A binder for this site on a 4'-phosphopantetheinyl transferase family protein from Limosilactobacillus reuteri faces a mixed surface. Aromatic and aliphatic side chains lie close to lysines and acidic groups, so covering the oily parts risks cutting charges off from water. All structures and outcomes here are computed, and however reasonable they look, none has been measured.

Target sequence: MYVYITKFKHQKTNRLINEKLSKLGYRNAIIRHNKYGKKYIDDNVFFNVSHSSSILALVISNKEVGIDCECKHTDLFLPELKKVLNEDFFNVIDFYSKEPTGLIKFWTVLEAFIKCVGFGFCKELNYFSINPKTNTIYNFLDNTNYNFSTFEYQENYVTICTKGFLKECTIISD

Starting binder: DDDFDDVDFSKVDFSNITVKQAKRLIKAYEKIQKKLAKKGIVVVVVDDDDDDEDRVISAAYDAANALAVLQALGVLQ

Structure prediction before any mutation:
């Protein structure tokens, strides 16, 4: 599994995707969107992209994958979140809230998971459960374990979520 | 007419999405963001103001995913 990180600027994301896919042997791929908006090509390779204010991150894998990145200093999630959220998440919120920027990390976990699953907006509630101690998410809709890993890059949280085992990843940065 | 209640997210098909539809989805997210901000809850800003069609569609996708996170958390009614 490869993670490519570059400085975020006004560059064509599809050109970057094709460049990196071509280096892996997937040449002249046509990038399409599924009905939920996730980008794909008609080949046995999975990829996902995310950007923050400062970086763009691309993951390429042989398994279904999602990636999300966010600047650690983004003004995201306030203490009032427990007043409106499903109480099934209270323990998970408490786990991430032990750090000053931990709720931003939690946001990247959820985003990476939803993008990995790739079915978009879901009206079904309580369809997954997170274990932040093992970095696993069980999806009740497909009865599958997902694994995630979060690392930091230049003041960003970067979270990768995969269906099944999360293999060691190679990180390539400019 | 670009209120949150007017956008049925389950009927949005990104495989054929137009720029106009993408901009409506971004605006719908911005309205939800403003409502949450009044409750002291700040969520990700997804507006990437660019004339590039691909970036507008990507911003709409980012908005859809942010809404999916909020729905999953039970924040949206």

The starting minibinder, our first incumbent, meets the target through its second helix and several loops. Mutations always refer to the binder, and each design is built on and compared with the incumbent, the best so far.

What does L73F do at the end of the binder's second helix?

Result: Predicted affinity is essentially unchanged, and the incumbent stays. L73 rests against target F89, F106 and L110. Phenylalanine keeps F106 and L110, leaves F89 and reaches L78, L85 and W107, suggesting that this hydrophobic pocket has room for a ring but does not reward one.

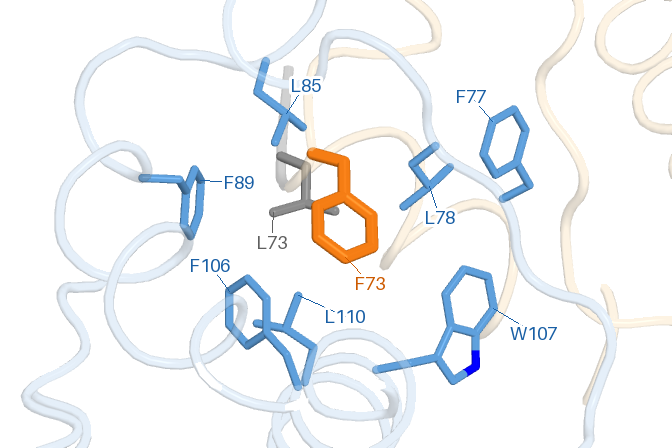
L73F near target F89, F106 and L110, with the old side chain gray, the new one orange and target residues blue. Here and below, any dashes link polar atoms that lie close in one sampled model; the text goes by what most predictions agree on, which may be fewer bonds.

How does F9V, in an early binder loop, compare?

Result: There is no real change in predicted affinity, so F9 is retained. Valine touches target F121 just as phenylalanine does, and a smaller nonpolar group appears sufficient.

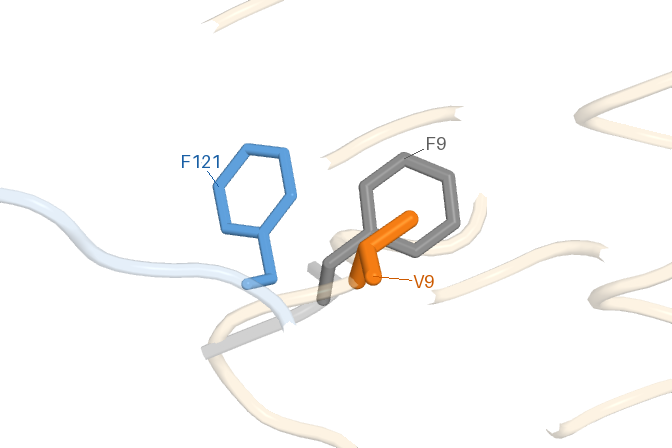
F9V beside target F121.

What follows from I41Y, R55M, Y61K and L70F together?

Result: Predicted affinity decreases sharply, and the design is dropped. In the incumbent, I41 lies against target E80, L81 and V84, Y61 covers target Y36 through K38, L70 meets target W107, and R55 is peripheral. The variant cannot be placed reliably. A lysine beside target K38 might be repelled, but no single mutation can be blamed.

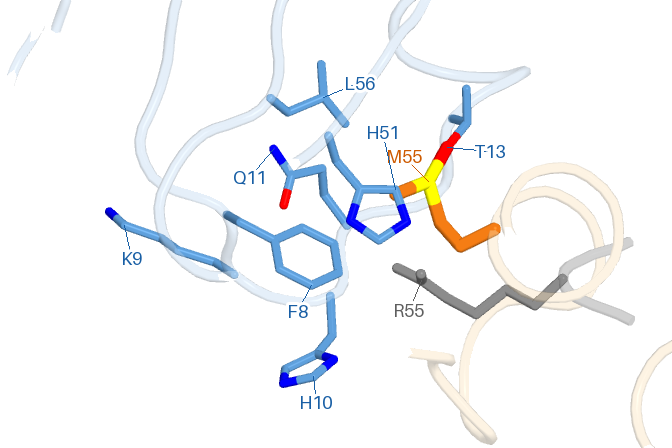
R55M near target F8, H10 and Q11.

What about the charge reversal R55D, in the binder's helix?

Result: Predicted affinity holds level, leaving the incumbent in place. Arginine only grazes target F8, H10 and Q11, and aspartate only Q11. Such slight contact probably explains why either charge is tolerated.

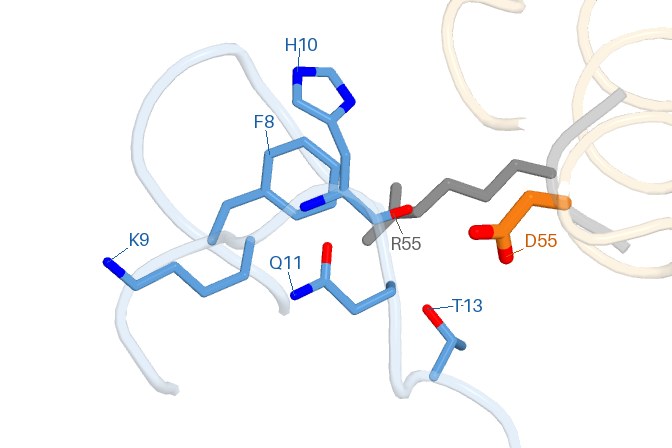
R55D near target F8, H10 and Q11.

How does the pocket respond to L73H?

Result: A large decrease in predicted affinity rules this design out. Leucine's fit against target F89, F106 and L110 gives way to an uncertain binding arrangement. Since phenylalanine is accepted, size is an unlikely cause. More plausibly, histidine's polar nitrogens give up water without finding partners among nonpolar side chains.

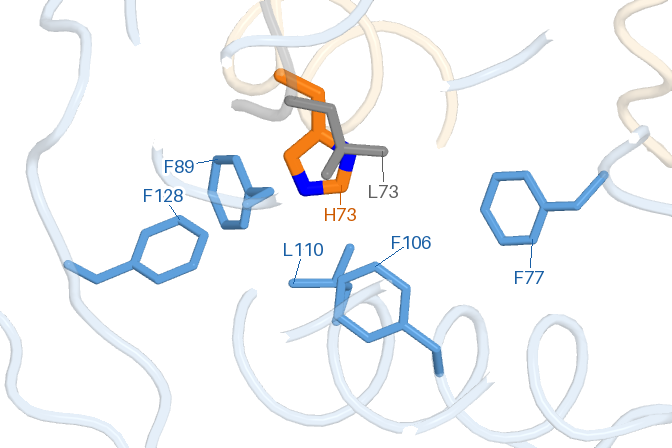
L73H, overlaid on the earlier design's pose, with target F89, F106 and L110.

What is the effect of N65R, midway along the binder's helix?

Result: Predicted affinity decreases, and N65 stays. Asparagine lies against target K115. Arginine forms a salt bridge with target E111 but also brings its positive charge close to K115, while binder A68 shifts from target I114 to F121. The repulsion and rearrangement may cost more than the bridge supplies.

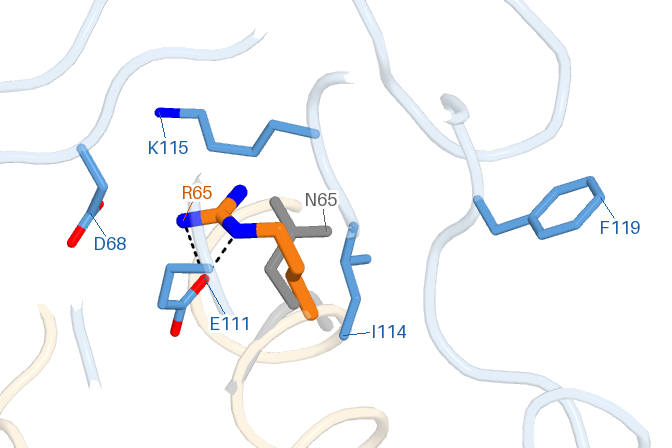
N65R among target E111, I114 and K115.

Does V43I, in the loop before that helix, make a difference?

Result: The incumbent stands, with predicted affinity about the same. Valine brushes target L76 and W107, and isoleucine brushes D75 and L76, so the added carbon seems to find little to cover.

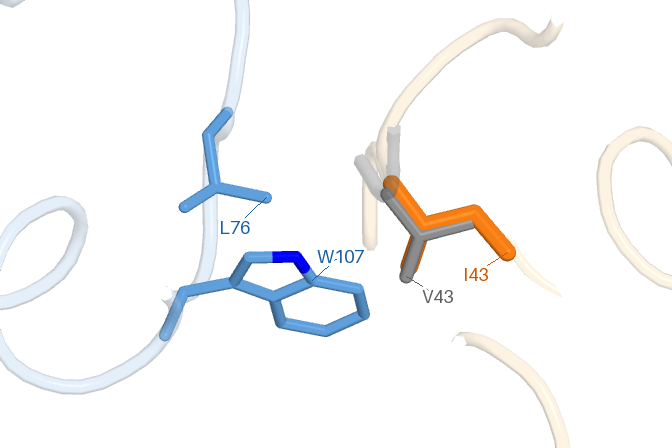
V43I near target L76 and W107.

How do the loop mutations G40A, I41L, V44K and D48G fare together?

Result: Predicted affinity barely moves, and none is adopted. Residue 41 keeps target E80 and V84 while exchanging L81 for L78. Residue 44 trades contact with target E70 and W107 for a salt bridge to target D68. Position 40 remains marginal and 48 makes no lasting contact. Gains and losses may cancel.

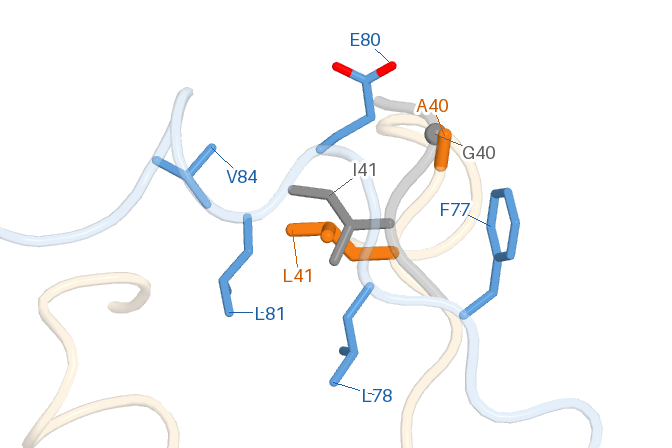
I41L and G40A near target L78, E80, L81 and V84.

What happens with F14L, G40P, D48S and A66L?

Result: Predicted affinity decreases steeply, and all are discarded. In the incumbent, F14 lies along target K35 through G37 and hydrogen-bonds to the K35 backbone, A66 touches target W107, and residues 40 and 48 contribute little contact. The variant has no dependable pose. Losing the ring, stiffening the loop or crowding the helix could each contribute.

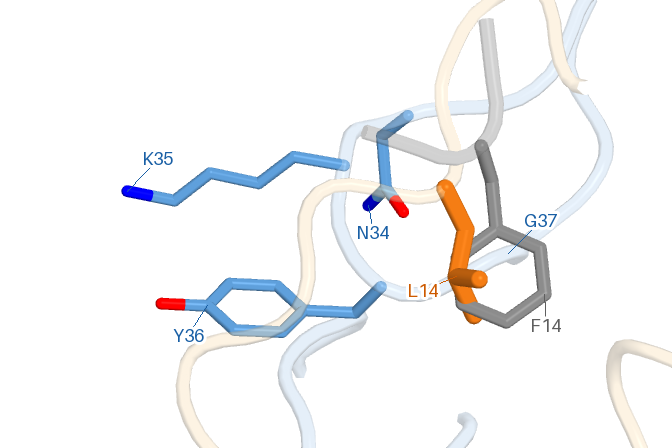
F14L beside target K35, Y36 and G37.

Where do D54H, Q71Y, L73V and G74W leave the design?

Result: Far behind the incumbent, with a large decrease in predicted affinity. H54 loses the aspartate's salt bridge to target K39. V73 touches target L85 and F89 but no longer F106 or L110. Y71 keeps target F121, and W74 gains target V84. The lost bridge and underfilled pocket are plausible causes, though neither is isolated.

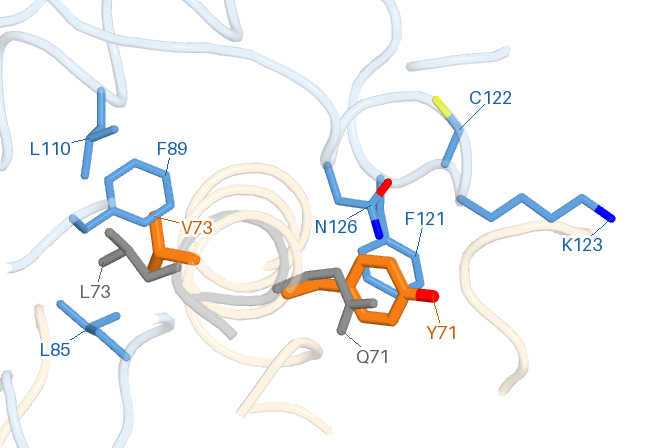
L73V and Q71Y with target L85, F89, L110 and F121.

What comes of combining D13Q, R55H, L73K and L76I?

Result: This design is rejected, as predicted affinity decreases greatly. D13 originally touches target K35, while binder R55 and L76 only skim the surface. No trustworthy complex emerges for the variant. Putting a charge into L73's nonpolar pocket is a likely culprit, consistent with L73H, but the other mutations may share responsibility.

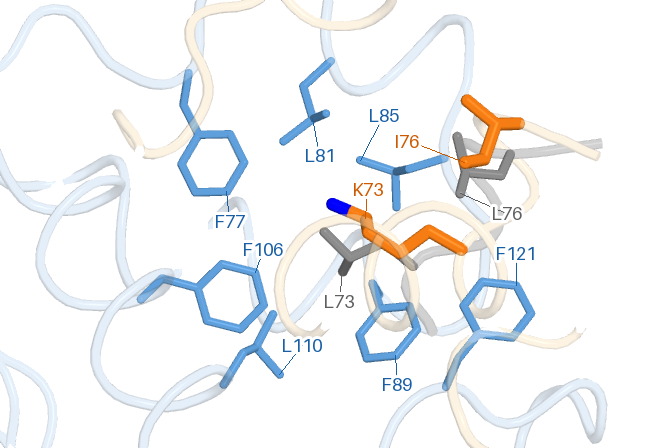
L73K and L76I, overlaid on the earlier design's pose, with target F89, F106, L110 and F121.

How does the set F14Y, D48Y, A66G and A68H perform?

Result: Predicted affinity decreases, so nothing carries forward. Y14 preserves the phenylalanine's contacts, and Y48 stays unengaged. G66 largely loses alanine's contact with target W107, while H68 keeps target I114 and adds G120 and F121. Glycine may weaken the helix, or histidine may suit its nonpolar neighbors poorly; this design cannot distinguish the two.

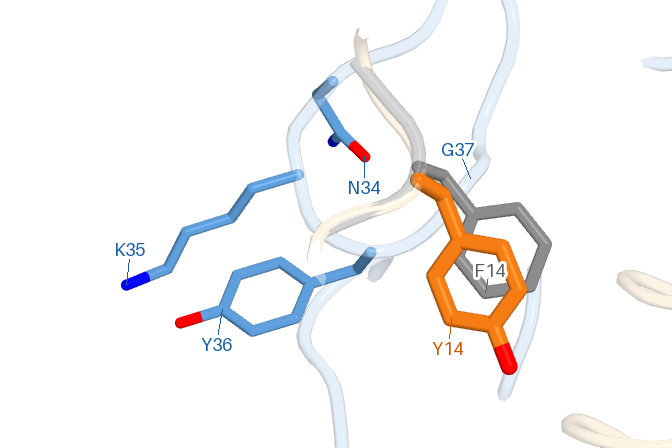
F14Y beside target K35, Y36 and G37.

What does A66K do on the binder's helix?

Result: Predicted affinity increases, and this design becomes the incumbent. Alanine simply touches target W107. Lysine keeps that contact and adds a salt bridge to target E111, so its carbon chain and charged tip both appear well placed. Unlike R65, it shows no close approach to target K115. The gain comes even though binder L73 loses its contact with target F89 and its backbone hydrogen bond to target N86.

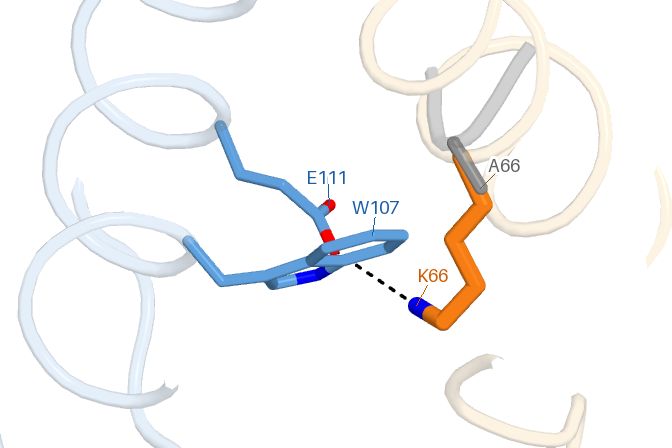
A66K with target W107 and E111.

With K66 in place, what does V69T do in the same helix?

Result: The decrease in predicted affinity is large, and valine stays. V69 nestles against target W107, L110 and E111. Threonine keeps the first two and hydrogen-bonds to E111. Because the two side chains are similar in shape, polarity is the likely problem: the new bond probably does not repay burying a hydroxyl in place of a methyl.

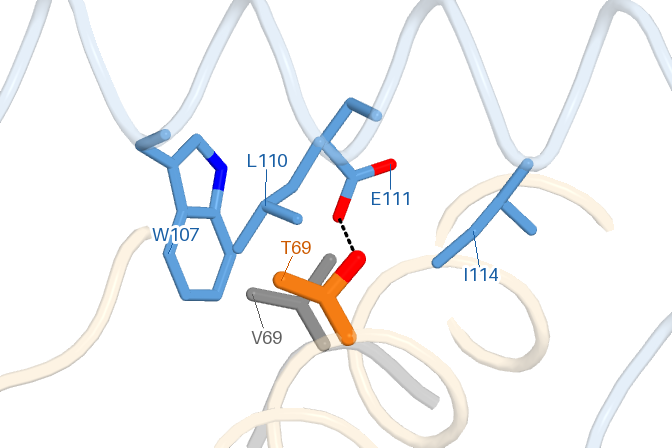
V69T among target W107, L110, E111 and I114.

What is the outcome of D1S, V42N, V44P and A64M?

Result: Predicted affinity increases, and all four join K66 in the new incumbent. N42 keeps valine's contacts with target D75, L76 and F77, including the backbone hydrogen bond to F77, and adds a hydrogen bond to D75. P44 retains target T74 and W107 and may stiffen the loop. Residue 1 remains unengaged, and 64 still only grazes target F121. The credit belongs to the set.

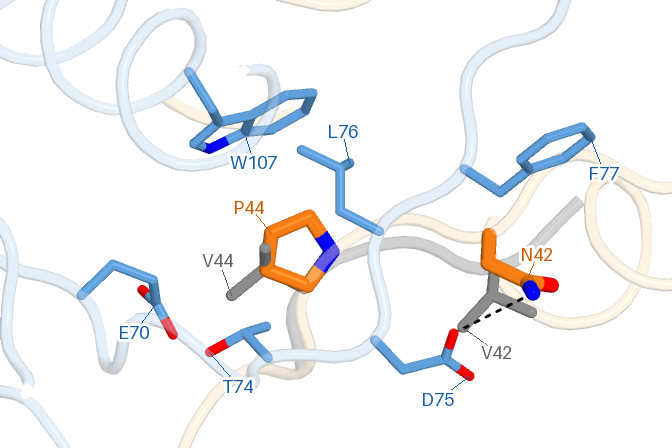
V42N and V44P with target T74, D75, L76, F77 and W107.

How does N42L change that loop's interaction with the target?

Result: Predicted affinity stays about where it is, and N42 is kept. Leucine gives up the hydrogen bond to target D75 but preserves the other contacts and the backbone bond to F77. The side-chain bond therefore seems dispensable and is a doubtful explanation for the preceding gain.

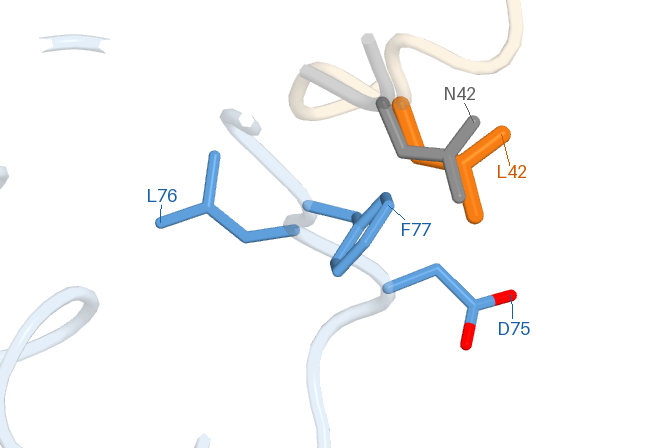
N42L beside target D75, L76 and F77.

The best design overall carries D1S, V42N, V44P, A64M and A66K. Its interface is modelled with confidence, and its predicted affinity exceeds that of the starting binder.

Final binder: SDDFDDVDFSKVDFSNITVKQAKRLIKAYEKIQKKLAKKGINVPVVDDDDDDEDRVISAAYDAMNKLAVLQALGVLQ

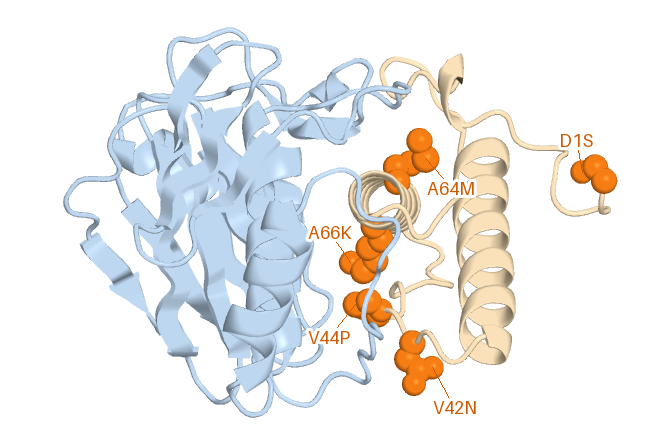
The final complex, with the target pale blue, the binder pale orange and side chains that differ from the start as orange spheres.

For this target, the predictions favor a helix with a nonpolar face: valine at binder position 69 against target W107, L110 and I114, and leucine or phenylalanine at 73 against target F106 and L110. Beside that face they favor lysine at 66, which touches target W107 and pairs with E111. Binder F14 and Y61 along the target's Y36 loop, and binder D54 opposite target K39, persist in the final model, although none is tested alone.

The binder's loop holds target F77 through the backbone of position 42, where asparagine and leucine serve about equally. Positions 9, 43 and 55 also tolerate the single replacements tried. The predictions disfavor polar side chains at 69 and 73, and arginine at 65 beside target K115. An added hydrogen bond or salt bridge is not enough if it comes with a polar group in an oily pocket or a like charge nearby.